# Nanobody swaps against a Parabacteroides RelE/ParE family toxin

Target, a type II toxin-antitoxin system RelE/ParE family toxin from Parabacteroides: MVTHLDWSAKARRNLNQIFVYYKKKSGQAAVRLFNKILDEAETLLIFPEAGKIEPLGEDMQICYRSLVIEKHFKLIYYSKNDAIRIVAIWDCRRNPSSFKQFVGK

Starting nanobody (VHH): QVQLVESGGGLVQPRGSLRLSCAASGFPVSSAVMSWYRQAPGKEREMVSTILRANGLTNYSDSVKGRFTISRDNAKNTVYLHMNSLKPEDTAVYYCNAKNLYINPWGQGTQVTVSS

Co-folded model of the target and the binder:
């Protein structure tokens, strides 16, 4: 049974950056997106394999999974023991070649 | 200052029922994933049940599924664990936990004893 979400410092920064960016356009939209990201992440407590195995990370040592949120954001995560570690929120519009460096250390 | 206070534990006969309460202060229970854990003597703490923040989805360990129900009352800022069909193996200290991006408080626990 998965017991908790473990948000990395990078994922927390990504979430904050997304919020700040969208707040410039609409405070309401920023709040809605922020809560949507949290709600989608929480479903992993019940459905830990809801995200597909991330193709851009298939040759990495950790088996990363991703959930697509709002068309072009991916919540990047993996299972460790009884936790889900959320490592990053990745914008799919970025160059795919930067993926490993972005989700790595 | 965030705080969780459990109550409602006690001595109960097998097949009996009990309702535990977890009163929260310093934050809304709707802002966190709320969970019940238990720890029996000589055993590791285990998750019993959880209720998700926004959509209210719930999950249960296999050992309590169908017998226990978690619920949330936002107006009272309280989470409940309704325990039915109690068994001696349910004897434990029950702990409430809340978790979000900023907080991870635990209550001090409430003892549930199911006697034969």

Residues are numbered sequentially along each chain, not by an antibody scheme. All structures and binding outcomes here are predictions drawn from modeled interfaces, not measurements.

The site on the target spans the N-terminal loop (M1, V2, T3), a strand (H4, L5, W7) and helical residues (R12, L15, F34, N35, L38, D39, E42, T43, L45, I46). It places an acidic pair, D39 and E42, among largely nonpolar neighbors.

In the starting design, the binder's CDR2 lay along the helical part, with R53 forming salt bridges to the acidic pair. V33 of CDR1 rested against the target's E42 and L45, and framework M47 against M1 and T3. From CDR3, K99 met the target's H4, and L101 met W7, L38 and R12.

## Trial 1: L52A

The predicted interaction with the target suffered badly in the L52A variant. The binder's L52, in CDR2, had rested against the target's E42, L45 and I46, and with alanine the complex could not be modeled reliably. A lone methyl group may have left too much of that surface uncovered. The starting design remained the best design so far.

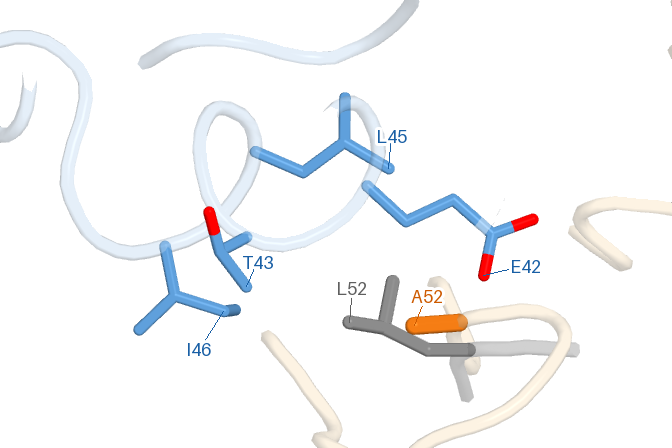
L52A near the target's E42, T43, L45 and I46, with the old side chain gray, the new one orange and target residues blue. Throughout, dashed lines are the polar contacts of just the one model drawn; the text counts only contacts that most of the models share.

## Trial 2: L52Q

The binding outlook for L52Q was strongly negative. No dependable binding mode replaced the one in which leucine met the target's E42, L45 and I46. Glutamine has ample length, but its flexible, polar end may sit poorly beside the two aliphatic residues. The swap was dropped.

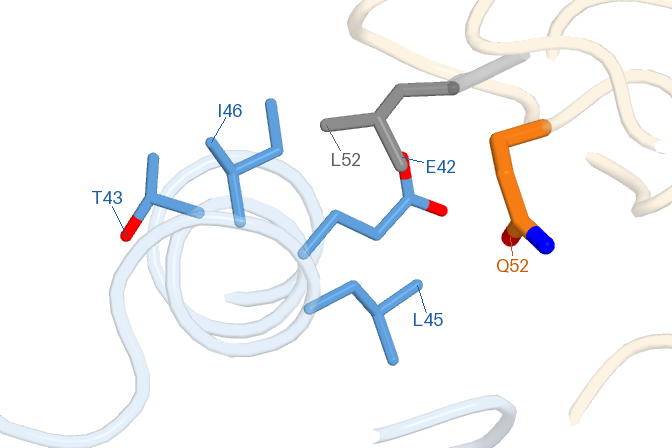
L52Q with the target's E42, T43, L45 and I46.

## Trial 3: T58D

T58D gave a worse predicted binder and was not kept. This CDR2 position only grazed the target's I46, whether it held threonine or aspartate, so the contacts did not explain the loss. Adding negative charge to a loop that faces an acidic helix is one possible cause.

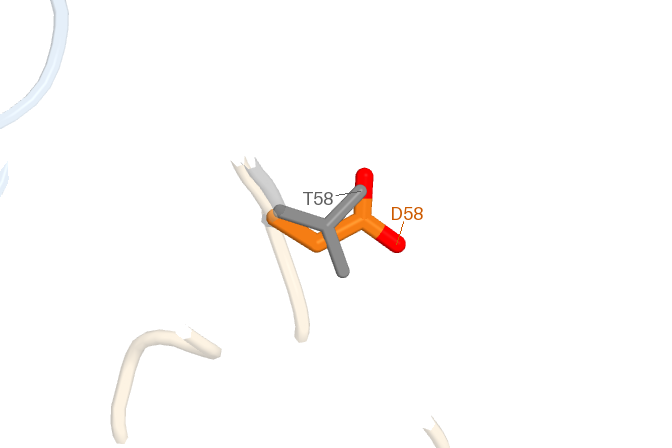
T58D, with no target residue close enough to be drawn.

## Trial 4: L57V

L57V left the binder's modeled hold on the target far looser than in the best design so far. L57, in CDR2, had only brushed the target's I46, yet the valine variant could not be placed with confidence. So light a contact hardly accounted for a loss this large, and leucine stayed.

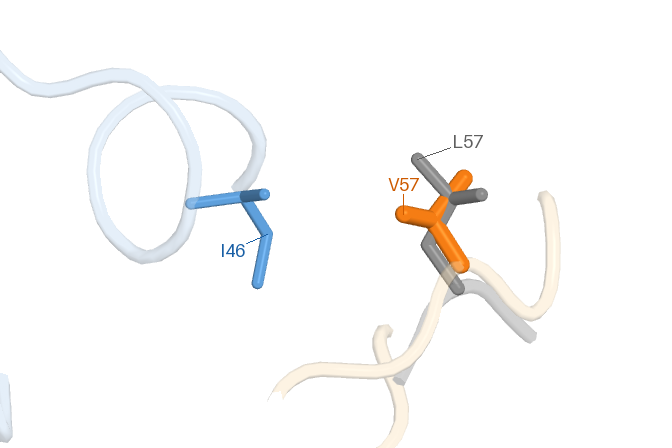
L57V beside the target's I46.

## Trial 5: A54W

In the A54W variant, predicted recognition of the target was much poorer. The binder's A54, at the tip of CDR2, had sat against the target's D39, and tryptophan left the docking uncertain. A large indole ring probably suits neither the available space nor a carboxylate neighbor. The swap was discarded.

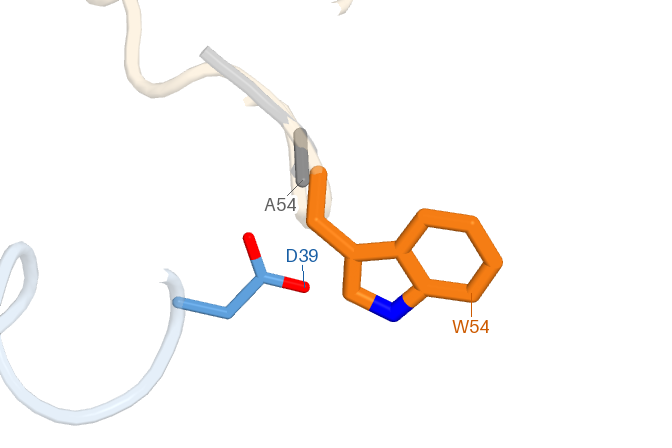
A54W beside the target's D39.

## Trial 6: N59I

The modeled interaction suffered heavily with N59I. The binder's N59, toward the end of CDR2, had touched the target's M1 and I46, while isoleucine produced no trustworthy complex. Both partners are nonpolar, so a nonpolar replacement might have seemed a natural match, but asparagine's shape or polarity evidently mattered more. N59 was retained.

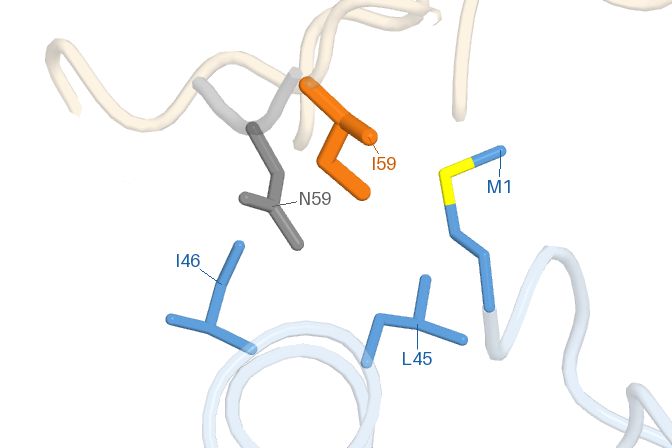
N59I with the target's M1, L45 and I46.

## Trial 7: L52R

For L52R, the binding outlook was sharply negative. Arginine could in principle pair with the target's E42, one of leucine's partners, but no reliable arrangement emerged. Its long, charged side chain may not fit a position that also faces L45 and I46. The starting design still stood.

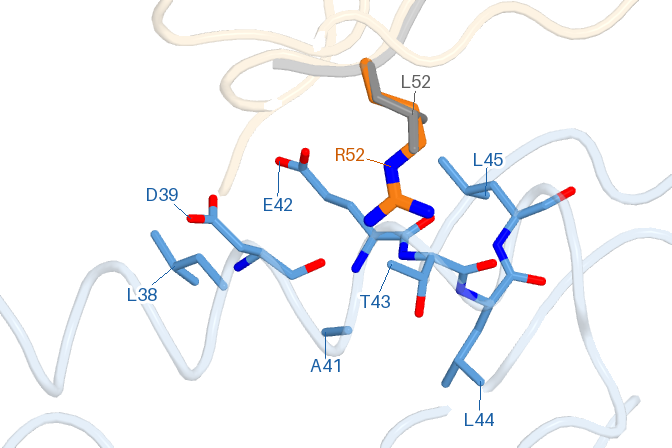
L52R, laid onto the earlier design's pose, with the target's L38, D39 and A41 through L45.

## Trial 8: N59L

N59L made a far worse predicted binder and was set aside. With leucine in place of the asparagine that met the target's M1 and I46, the binding mode became uncertain. Leucine resembles asparagine in outline, which hinted that the polar amide itself was useful here.

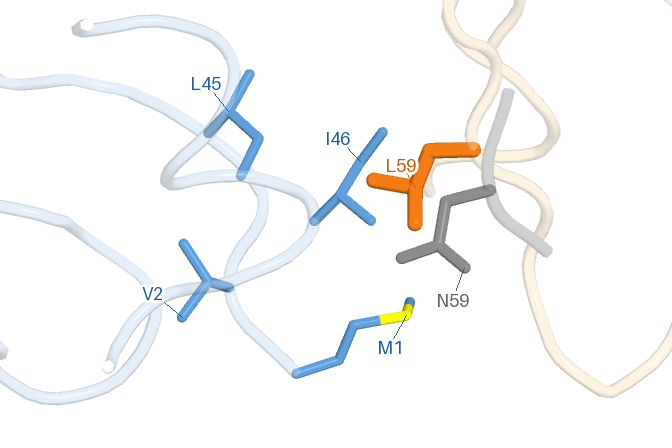
N59L with the target's M1, V2, L45 and I46.

## Trial 9: A54N

A54N tightened the binder's predicted hold on the target. Asparagine lay against the target's D39 just as alanine had, so no new contact explained the gain. A modest amide able to donate hydrogen bonds plausibly suits a carboxylate better than a methyl group or a bulky indole does. The A54N variant became the best design so far.

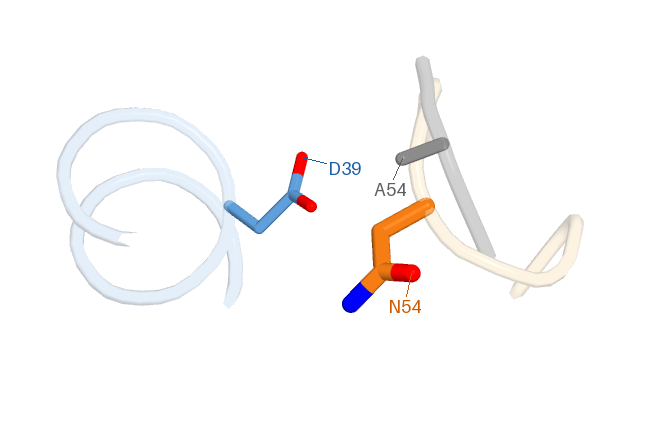
A54N beside the target's D39.

## Trial 10: N59W

With N59W, modeled recognition of the target fell far below that of the best design so far. Asparagine's contacts with the target's M1 and I46 gave way to a complex that could not be predicted with confidence. Tryptophan may simply be too large for the space between them. The swap was not kept.

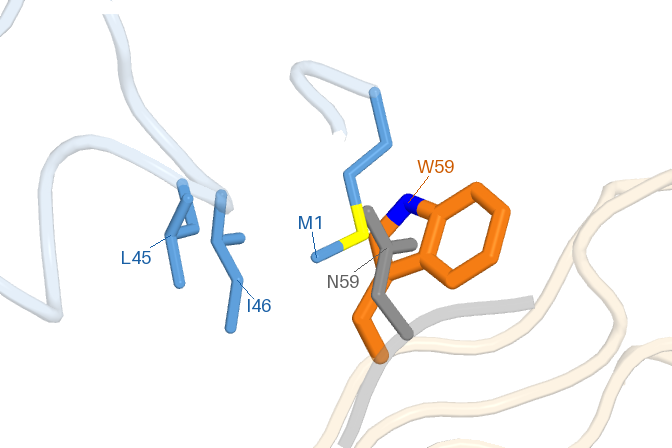
N59W with the target's M1, L45 and I46.

## Trial 11: N59H

The predicted interaction suffered greatly in the N59H variant. Histidine can donate and accept hydrogen bonds, yet it too gave no dependable placement where asparagine had met the target's M1 and I46. Polarity alone therefore seemed insufficient, and size or geometry probably counted as well. N59 stayed.

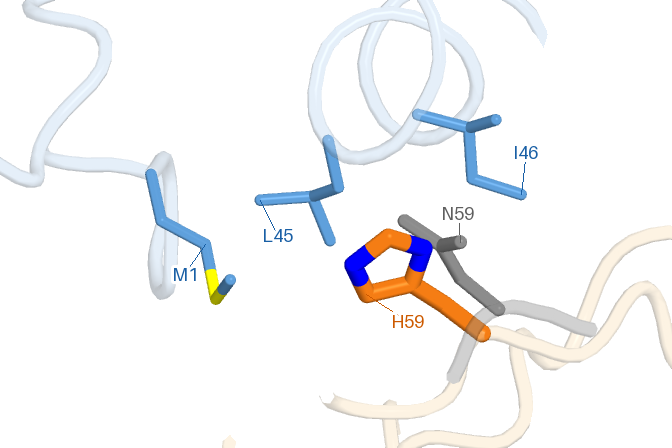
N59H with the target's M1, L45 and I46.

## Trial 12: L101Y

The binding outlook for L101Y was negative. L101, in CDR3, had nestled against the target's W7 and L38 and made a backbone hydrogen bond to R12. Tyrosine kept W7 and L38 and also pressed against R12, L15 and F34, but the hydrogen bond disappeared. The larger ring may have pushed the backbone out of position, costing more than the extra surface returned. Leucine was retained.

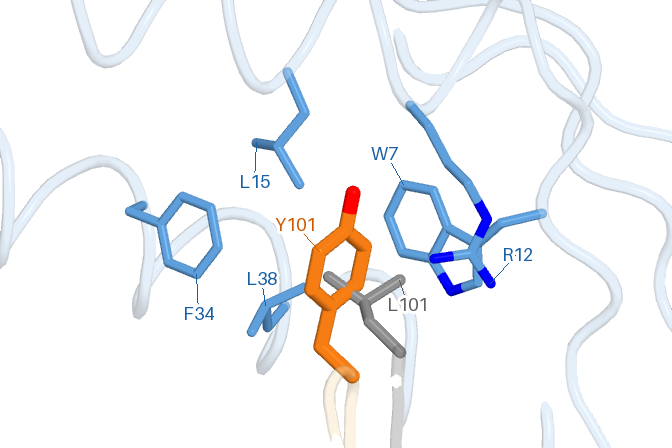
L101Y among the target's W7, R12, L15, F34 and L38.

## Trial 13: R53L

R53L yielded a much worse predicted binder. The binder's R53 had formed salt bridges with the target's D39 and E42, lain against L38 and E42, and made a backbone hydrogen bond to E42. With leucine, no credible complex was found. The likeliest reason was the loss of a long, positive side chain that matched the acidic pair. R53 stayed.

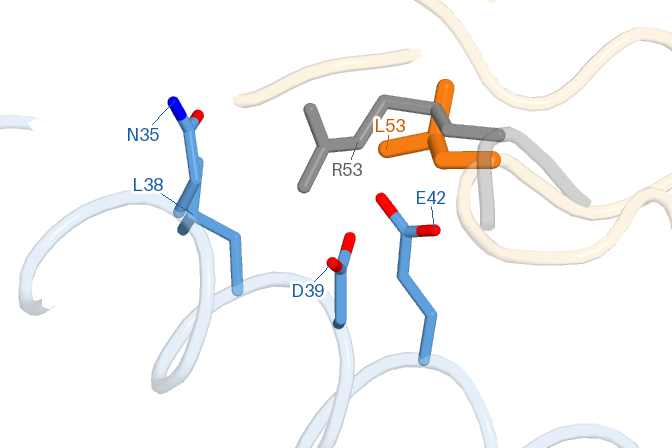
R53L, laid onto the earlier design's pose, with the target's N35, L38, D39 and E42.

## Trial 14: L57V

L57V, now made in the design carrying A54N, left the predicted hold looser than in the best design so far. This time the complex could be modeled, and valine skimmed the target's I46 as leucine had. The contacts again offered no explanation, although a beta-branched residue might alter the shape of CDR2. The swap was dropped.

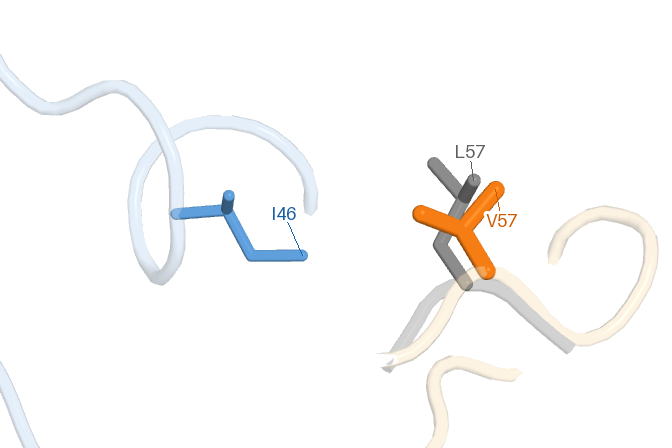
L57V beside the target's I46.

## Trial 15: L52T

In the L52T variant, predicted recognition of the target improved over the best design so far. Threonine kept the contact with the target's E42 but gave up L45 and I46, and the binder's N54 no longer rested against D39. Those losses did not explain a gain.

Threonine's compact, branched shape may support the loop where alanine was too small and glutamine and arginine too long. However, those three were tried before A54N was present, so the comparison is imperfect. L52T was carried forward with A54N.

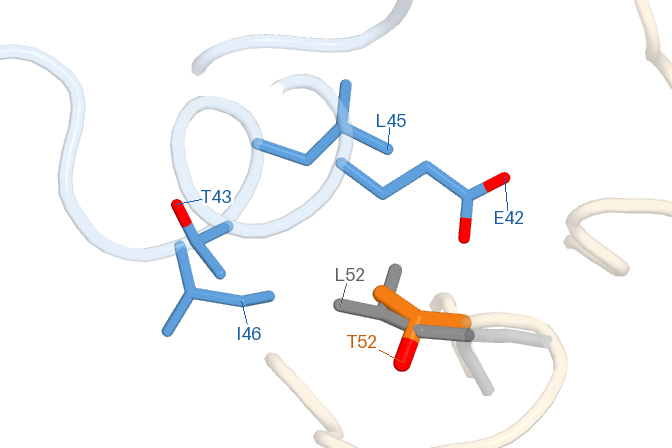
L52T with the target's E42, T43, L45 and I46.

## Trial 16: N59V

The modeled interaction suffered severely with N59V. Valine still met the target's I46 but lost M1. Farther away, the binder's K99 lost its contact with H4, and L101 lost its backbone hydrogen bond to R12. This suggested that N59 helps set the angle of the whole nanobody, which would also fit the other results at this position. N59 was retained.

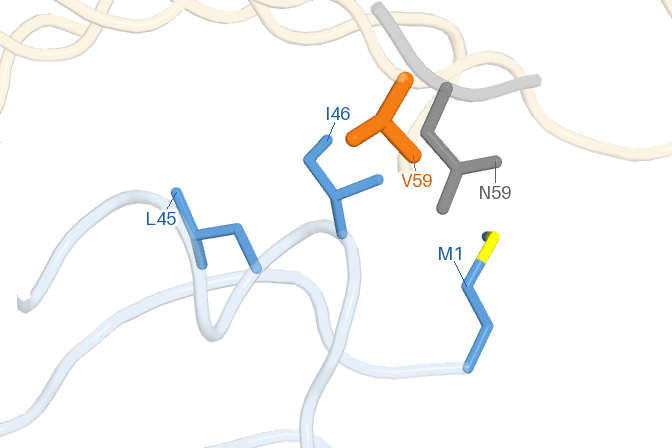
N59V with the target's M1, L45 and I46.

## Trial 17: T50L

The binding outlook for T50L was positive. T50, at the start of CDR2, had made only glancing contact with the target's M1 and I46, whereas leucine settled against L45. The longer nonpolar side chain probably covered hydrophobic surface that position 52 had stopped touching after L52T. The swap was kept.

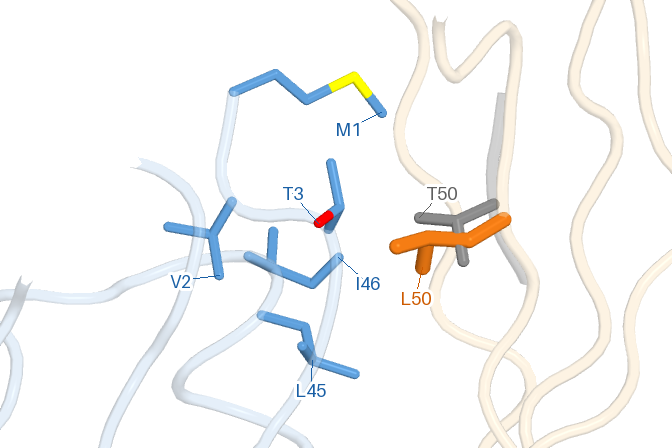
T50L with the target's M1, V2, T3, L45 and I46.

## The final design

The best design overall carried T50L, L52T and A54N: QVQLVESGGGLVQPRGSLRLSCAASGFPVSSAVMSWYRQAPGKEREMVSLITRNNGLTNYSDSVKGRFTISRDNAKNTVYLHMNSLKPEDTAVYYCNAKNLYINPWGQGTQVTVSS

It was predicted to bind far better than the start, with a confidently modeled interface. In that model, the binder's N54 hydrogen-bonded to the target's D39, and R53 added hydrogen bonds to N35, including its backbone, while keeping its salt bridges. L57 lay against T43 and I46, and L101 also reached F34. These differences could not be assigned to any single swap.

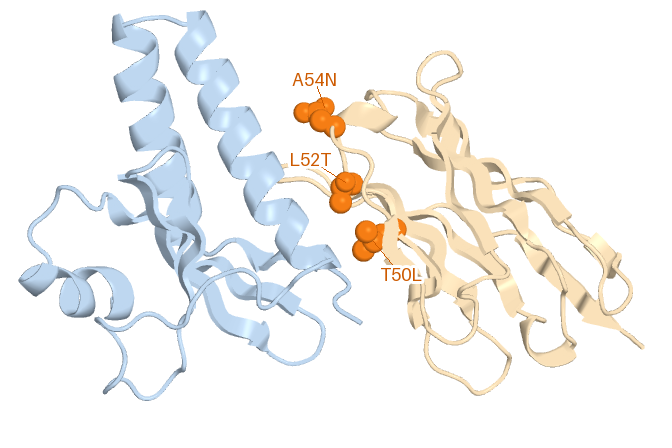
The whole final complex, with the target pale blue, the binder pale orange and the side chains changed from the start as orange spheres.

## What this target wants from a binder

The predictions favor a CDR2 that answers the target's D39 and E42 with arginine at binder position 53 and a small hydrogen-bond donor, asparagine, at 54. Alongside these, they favor a compact threonine at 52, leucine at 50 to cover the target's L45, and leucine at 57 near T43 and I46. Position 59 appears to need asparagine, despite its nonpolar neighbors M1 and I46.

In CDR3, the models favor leucine at 101, which fits against the target's W7, F34 and L38 while preserving the backbone hydrogen bond to R12. The binder's V33, M47 and K99 also contribute contacts but were never varied.

The predictions argue against removing the charge at 53, against large aromatics at 54 or 101, and against aliphatic or ring side chains at 59. They also disfavor alanine or long polar residues at 52, valine at 57 and aspartate at 58. At this site, a fitting shape and well-placed polar groups appear to matter more than touching additional target residues.